Researcher: Which surface of the target does this nanobody cover?

Modeller: It covers a strand face and neighbouring loops of an FlgD Ig-like domain-containing protein from the FCB group. The structures and binding effects here are computed, not measured.

Researcher: I number each chain sequentially, with no antibody scheme.

The target is MQLKQNYPNPFNPATTIPFALSADLFANGHRPVVSLKIYNVLAQLVATPILQGSGEQVDNLQLSCSSATECSFSAYWDGNVRSTGQQAASGVYIYQLVVDGRRFTKKMIIMK

The starting binder is QVQLVETGGGLVQAGGSLRLSCAASGNIGGSDYDGWYRQAPGKQRELVAAIDKDGKTFYADSVQGRFTISRDNAKNAVYLQMNSLTPEDTAVYFCNALYEDSGGELGFKFYWGQGTQVTVSS

The two are predicted to dock like this:
């Protein structure tokens, strides 16, 4: 499984965060539980992006996969801070994918 | 533990130049990113320039072509050359360093300097 680099990067105001899950995570009818959270460089949570296709926030979201090898997903962030509704400032941001309790982290840049 | 110290701030007339320096202390590996942020009164702190571990640079549109970020690994120092300054560049400037921390909750550690005031008079 893989958390991938967002694109575009740097971005303004919106970006796509791709990730892939191995088919093994779906074995025996299991549906992995996934969260994707965005933090600023003060370690404050700024957003939870949405899953492309369904529009659901990627927050304890159960996923399904019919592929024999790997399932690809994309999350979308419009660049807005959830608590204020305002666009996030230029900065480095951390995005963290949690899949059944396992954590994967990458960084991205908003540059206005 | 890393400590970051900014120097080079001050008062300058519009059209002038300043060079900010950020010295890192401590025995840690190379940073993943180094950046300069600024904060004007009543505004959010914002990134104006960054340089990654490979030396690739990134600039905000408002400073593109006027500001240059650079790094001297031998001195553990990061610089911001600021040319053609305008009153709108007036702010406290902070350096920030990002390090990978695979054992940490977020996978990264962040260090900040205390800030240096830049004031551009008309």
């Amino acid at each position: 499984m893989q958390l991938k680099q967002n694109y575009p990067n740097p971005f303004n105001p919106a970006t796509t965060i791709p990730f892939a899950l191995s088919a093994d995570l779906f074995a025996n009818g299991h549906r992995p539980v996934v969260s994707l959270k965005i933090y600023n460089v003060l370690a404050q949570l700024v957003a939870t992006p949405i899953l492309q296709g369904s529009g659901e926030q990627v927050d304890n979201l159960q996923l399904s996969c019919s592929s024999a090898t790997e399932c690809s997903f994309s999350a979308y962030w419009d660049g807005n801070v959830r608590s204020t509704g305002q666009q996030a400032a230029s900065g480095v941001y951390i995005y963290q994918l949690v899949v059944d309790g396992r954590r994967f982290t990458k960084k991205m840049i908003i540059m206005k | 533990q890393v400590q970051l110290v900014e120097t080079g701030g001050g008062l300058v007339q519009a059209g002038g130049s300043l060079r900010l320096s950020c010295a890192a202390s401590g025995n840690i590996g190379g940073s993943d990113y180094d950046g300069w942020y600024r904060q004007a009164p009543g505004k959010q702190r914002e990134l104006v320039a960054a340089i990654d571990k490979d030396g690739k640079t990134f600039y905000a549109d408002s400073v593109q072509g006027r500001f240059t970020i650079s790094r001297d690994n031998a001195k553990n120092a990061v610089y911001l050359q600021m040319n053609s300054l305008t009153p709108e560049d007036t702010a406290v400037y902070f350096c920030n360093a990002l390090y990978e921390d695979s054992g940490g909750e977020l996978g990264f550690k962040f260090y900040w300097g205390q800030g240096t005031q830049v004031t551009v008079s008309s």

The first mutant is L106Y, in CDR3. The binder's Leu106 rests against target Tyr39 and Ala43, and its backbone hydrogen-bonds to target Thr105. What happens?

Modeller: The swap is predicted to weaken binding. Tyrosine touches the same target pair, but the backbone bond moves to target Gln96. The larger ring may sit less comfortably there. The starting binder remains the working design.

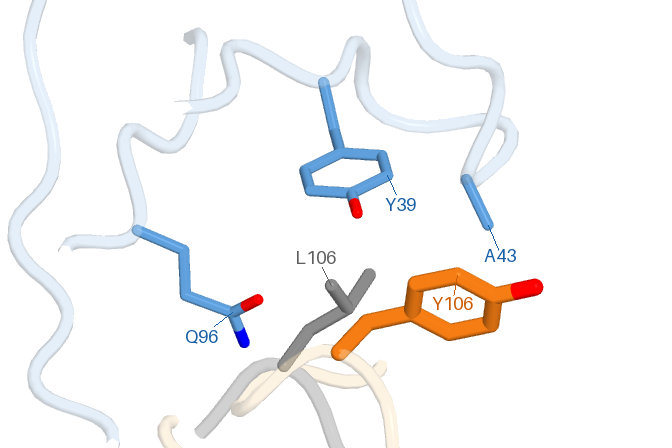
L106Y beside target Tyr39, Ala43 and Gln96, with the old side chain gray, the new one orange and target residues blue. In every panel, a dashed line is a polar contact in that particular model; the text follows the consensus of the predictions, so the two can differ.

Researcher: What about Y33E? In CDR1, the binder's Tyr33 lies against target Val92, Lys107 and Ile109.

Modeller: Predicted affinity rises, and Y33E enters the working design. Glutamate gives up target Val92 and Ile109 but forms a salt bridge with Lys107. Pairing with that positive charge probably outweighs the lost hydrophobic contact.

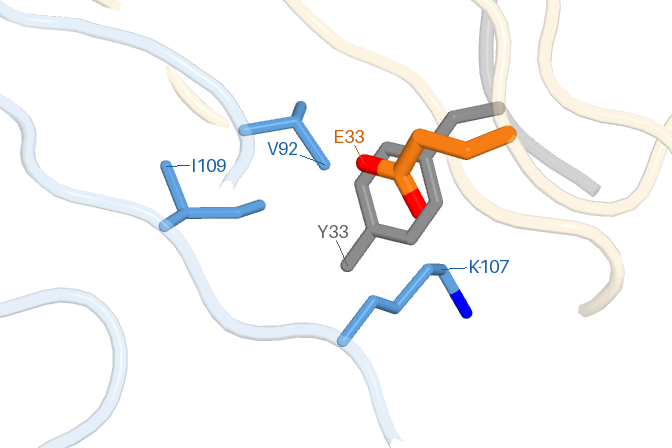
Y33E with target Val92, Lys107 and Ile109.

Researcher: And L106A, replacing the leucine that touches target Tyr39 and Ala43?

Modeller: Predicted binding is much weaker, so leucine stays. Alanine still reaches target Tyr39 but loses Ala43 and the backbone bond to Thr105. A methyl group is probably too small to fill this spot.

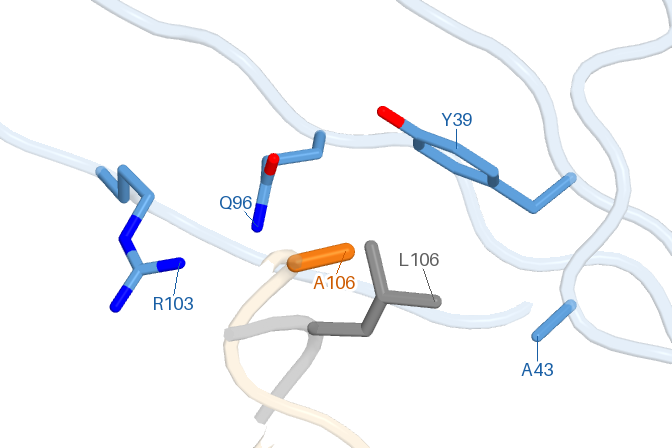
L106A with target Tyr39, Ala43, Gln96 and Arg103.

Researcher: Take D32E/E105L/L106N. The binder's Asp32 forms a salt bridge with target Lys107, Glu105 bonds through its backbone to target Gln96, and Leu106 touches target Tyr39 and Ala43.

Modeller: This is a far poorer predicted binder, and it is set aside. The binder's Glu32 only grazes target Lys107, while Leu105 keeps the backbone bond. Its Asn106 hydrogen-bonds to target Gln96 but loses Ala43. The missing salt bridge or the polar replacement for leucine could be responsible.

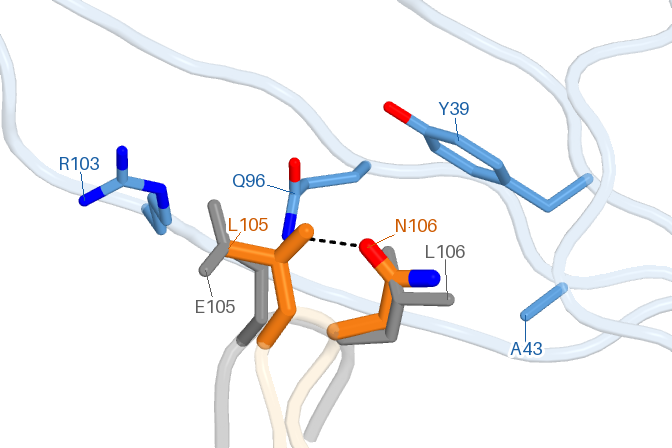
L106N and E105L with target Tyr39, Ala43, Gln96 and Arg103.

Researcher: How does E33I/S102R/G104L fare? The binder's Glu33 pairs with target Lys107, while Ser102 and Gly104 in CDR3 have no lasting target contact.

Modeller: Together they are predicted to strengthen binding, and all join the working design. The binder's Ile33 trades the salt bridge for contact with target Val92, Ile109 and Lys107, while Arg102 and Leu104 make no consistent contact. Isoleucine plausibly suits this hydrophobic patch, though it cannot be credited separately.

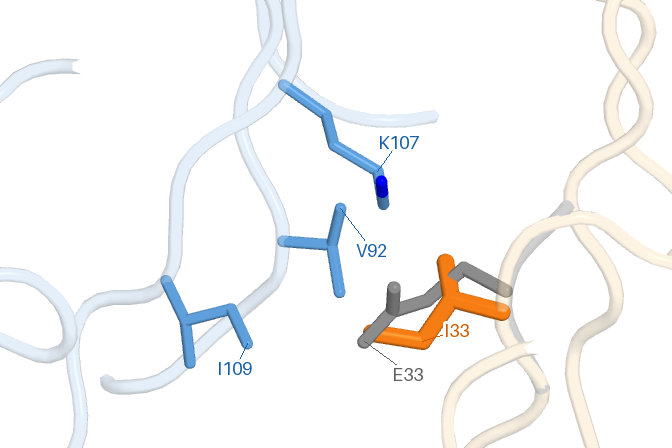
E33I with target Val92, Lys107 and Ile109.

Researcher: What does E100Y do? The binder's Glu100, in CDR3, has no persistent partner on the target.

Modeller: Predicted affinity falls sharply, leaving the working design as it is. Tyrosine reaches target Thr105, but the binder's Leu47 and Asp61 lose their backbone bonds to target Ser90 and Lys112. Accommodating the ring in this sequence may loosen the framework's hold.

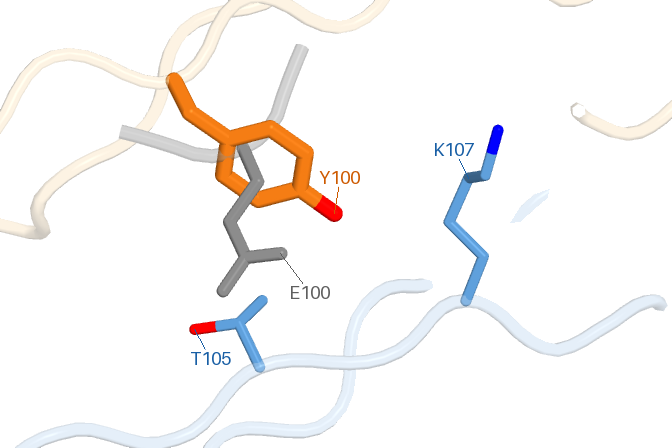
E100Y with target Thr105 and Lys107, the old binder overlaid on the new pose.

Researcher: And D34T? The binder's Asp34, in CDR1, also lacks a regular target contact.

Modeller: Predicted binding is essentially unchanged, and the swap is not adopted. Threonine finds no partner either, which may explain the indifference.

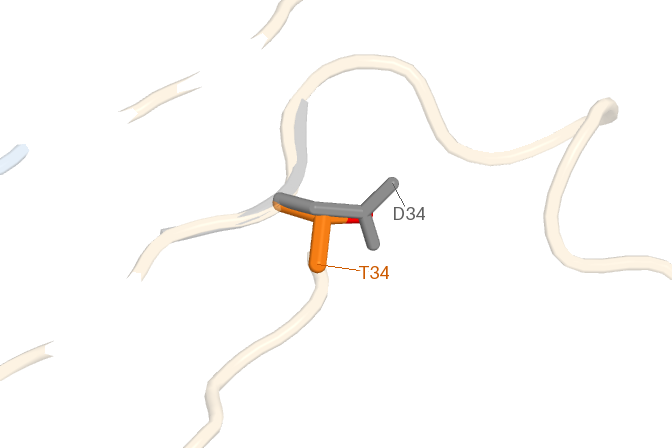
D34T, with no target residue near enough to draw.

Researcher: Consider K53E/E100Y/E105P. The binder's Lys53, in CDR2, and Glu100 have no stable contacts, and the Glu105 backbone bonds to target Gln96.

Modeller: The combination is predicted to diminish binding greatly and is dropped. The binder's Tyr100 meets target Thr105, Pro105 bonds through its backbone to target Arg103, and Glu53 skims target Lys107. The pose shifts: binder Asp34 replaces Asp32 in the lysine salt bridge, and Ile33 leaves target Val92. That displacement of CDR1 may be the cost.

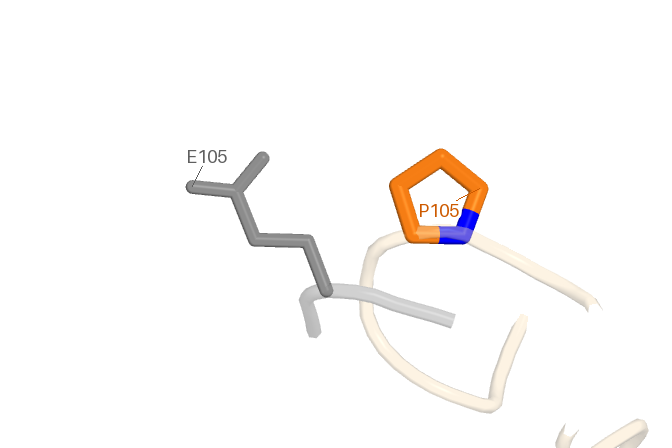
E105P, with the old binder overlaid on the new pose and no target residue near enough to draw.

Researcher: What about F58L/Y59N/L106I? In CDR2, Phe58 contacts target Pro10 and Ile109, and Tyr59 brushes target Met111. The binder's Leu106 touches target Tyr39 and Ala43.

Modeller: Predicted affinity drops steeply, so none is kept. The binder's Leu58 adds target Met111, Asn59 stays marginal, and Ile106 loses target Ala43 while gaining a backbone bond to Gln96. Binder Ile33 also comes away from target Val92 and Lys107. The fit seems disturbed beyond the swapped positions, with no single cause identifiable.

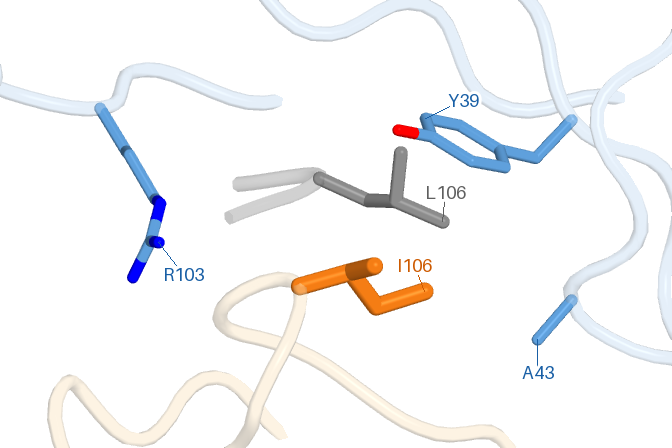
L106I with target Tyr39, Ala43 and Arg103, the old binder overlaid on the new pose.

Researcher: And Y59R alone, at the tyrosine that brushes target Met111?

Modeller: Predicted binding is far weaker, and tyrosine stays. Arginine hardly reaches target Met111 either, so local contacts do not explain it. Elsewhere, binder Asp32 loses its salt bridge and Tyr37 leaves target Gly91, suggesting an indirect effect on how the binder sits.

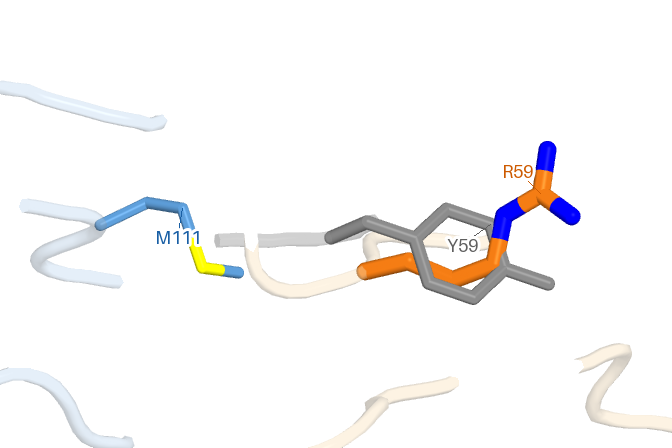
Y59R with target Met111.

Researcher: How about D34T/E100Y/E105P? The binder's Asp34 and Glu100 have no firm contacts, and Glu105 has its backbone bond to target Gln96.

Modeller: This mutant is predicted to boost binding and becomes the working design. The binder's Thr34 remains unengaged, Tyr100 rests on target Thr105, and the Pro105 backbone bonds to target Arg103. Binder Tyr37 gains target Val41 and Leu98 gains target Ile94, though Leu106 leaves target Ala43.

Alone, D34T is neutral and E100Y is predicted to weaken binding greatly, so context matters. Proline may shape the loop to accommodate tyrosine, yet that pair fares poorly alongside K53E. Perhaps removing binder Asp34 also prevents it from competing for target Lys107.

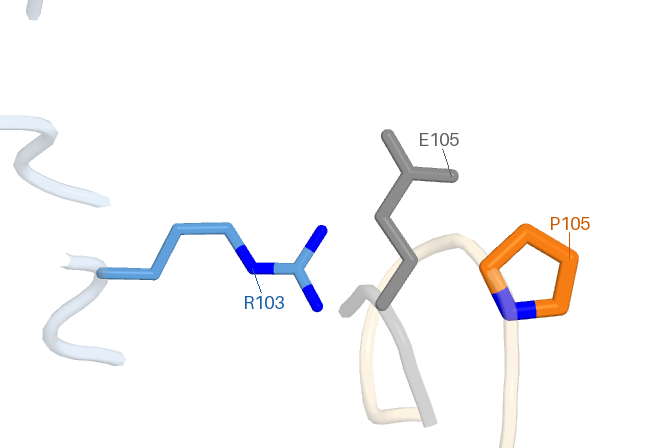
E105P with target Arg103.

Researcher: Take D32Y/L98Y/F108W. The binder's Asp32 pairs with target Lys107. In CDR3, Leu98 touches target Ile94 and Lys107, and Phe108 now touches target Tyr39, Ala43 and Ile94.

Modeller: It is a much poorer predicted binder and is not carried forward. The new rings keep the same neighbours, but the salt bridge disappears and binder Ile33 loses its whole patch. The added bulk may crowd CDR1 away from the target.

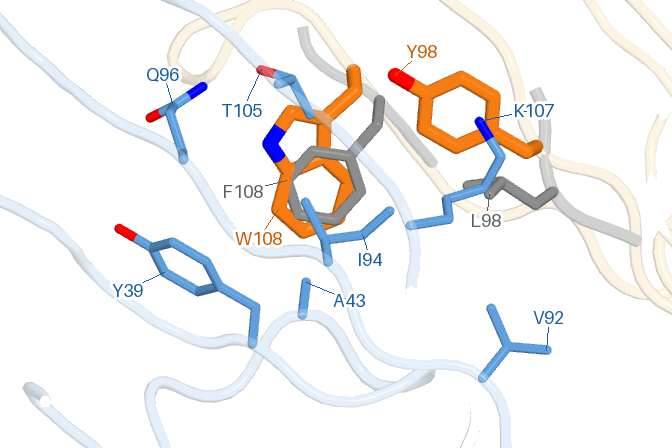
F108W and L98Y with target Tyr39, Ala43, Val92, Ile94, Gln96, Thr105 and Lys107.

Researcher: What of D52T? The binder's Asp52, in CDR2, only grazes target Lys107.

Modeller: Predicted affinity holds about level, and aspartate stays. Threonine is just as peripheral. Binder Asp61 loses its hold on target Lys112 at no evident cost, so that contact may be dispensable.

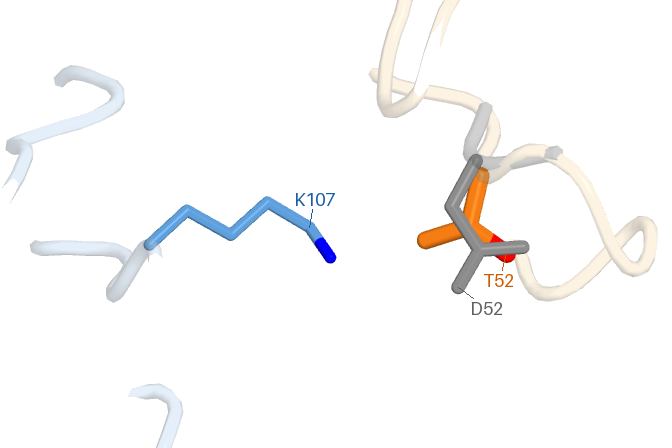
D52T with target Lys107.

Researcher: And F58V/L98Q/Y100W? The binder's Phe58 covers target Pro10 and Ile109, Leu98 meets target Ile94 and Lys107, and Tyr100 meets target Thr105.

Modeller: These swaps are predicted to weaken binding considerably, and none is retained. The binder's Trp100 adds target Ile94 and Lys106, but Val58 exchanges target Pro10 for Met111, and Gln98 loses target Lys107. The larger ring may not compensate for a smaller side chain at 58 and a polar one beside target Ile94.

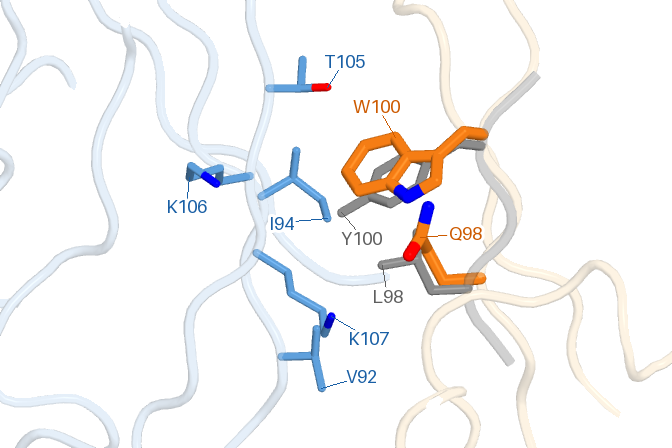
Y100W and L98Q with target Val92, Ile94, Thr105, Lys106 and Lys107.

Researcher: What happens with P105F/L106V/F108N? The binder's Pro105 bonds to target Arg103, Leu106 touches target Tyr39 and bonds to Gln96, and Phe108 contacts target Tyr39, Ala43 and Ile94.

Modeller: Predicted affinity falls a long way, and the working design stands. The binder's Phe105 takes over the site Phe108 occupied, while Val106 and Asn108 lose steady contact. Supplying the ring from another position apparently does not replace the original loop arrangement and its backbone bonds.

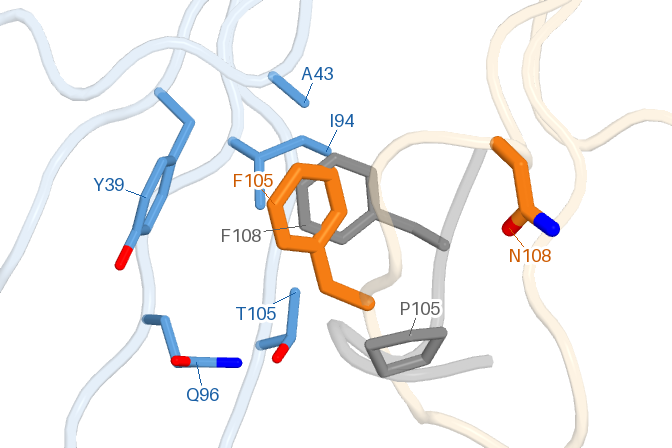
P105F and F108N with target Tyr39, Ala43, Ile94, Gln96 and Thr105, the old binder overlaid on the new pose.

Researcher: Consider I33V/Y100D/G107L. The binder's Ile33 touches target Val92, Lys107 and Ile109, Tyr100 touches target Thr105, and Gly107 skims target Arg103.

Modeller: Predicted binding is weaker, so these are left out. The binder's Leu107 reaches target Arg103 and Thr105, but Val33 loses target Ile109, Asp100 disengages, and Phe108 leaves target Tyr39 and Ala43. Those losses probably outweigh the gain.

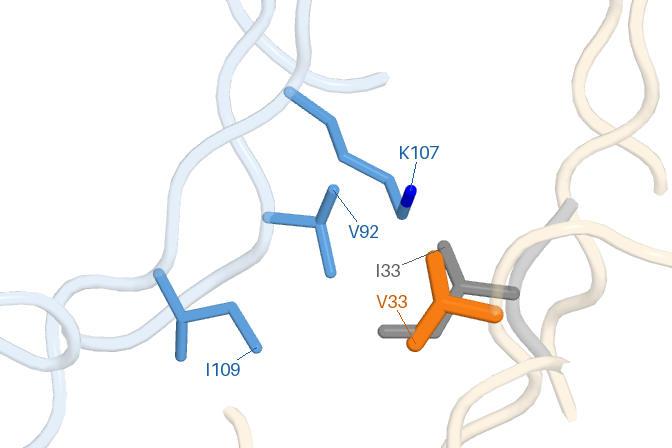
I33V with target Val92, Lys107 and Ile109.

Researcher: Which design is best overall?

Modeller: The one carrying Y33I/D34T/E100Y/S102R/G104L/E105P, a far better predicted binder than the start, with a confidently modelled interface.

Its sequence is QVQLVETGGGLVQAGGSLRLSCAASGNIGGSDITGWYRQAPGKQRELVAAIDKDGKTFYADSVQGRFTISRDNAKNAVYLQMNSLTPEDTAVYFCNALYYDRGLPLGFKFYWGQGTQVTVSS

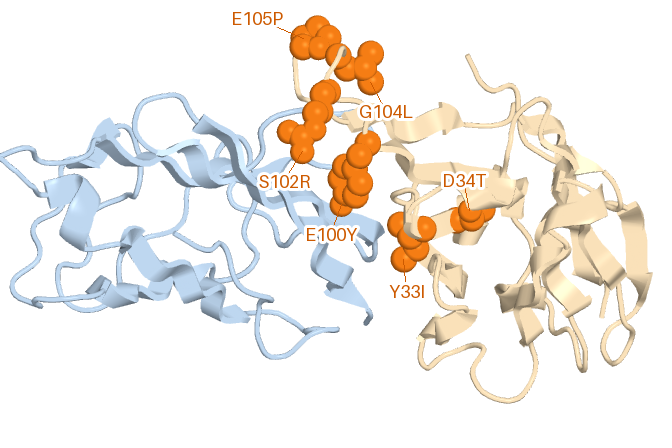
The final complex, with the target pale blue, the binder pale orange and side chains that differ from the start as orange spheres.

Researcher: What does this target want from a binder?

Modeller: The predictions favor hydrophobic coverage with a charge partner for target Lys107, supplied by binder Asp32. Beside it, binder Ile33 covers target Val92 and Ile109, although glutamate there also improves on tyrosine. In CDR3 they favor leucine at 106 against target Tyr39, with Leu98, Phe108 and Phe110 around target Ile94. Binder Tyr100 is favored only in company with D34T/E105P.

Binder Phe58 covers target Pro10 and Ile109, while framework Tyr37, Leu47 and Trp112 hydrogen-bond to the target backbone at Val92, Ser90 and Val41. These framework positions are never varied, so their value is inferred from contacts.

The predictions argue against alanine or tyrosine at binder position 106 and arginine at 59. Less certainly, because the swaps come in groups, they disfavor replacing Asp32, shrinking Phe58, or putting bulkier or polar side chains at 98 and 108.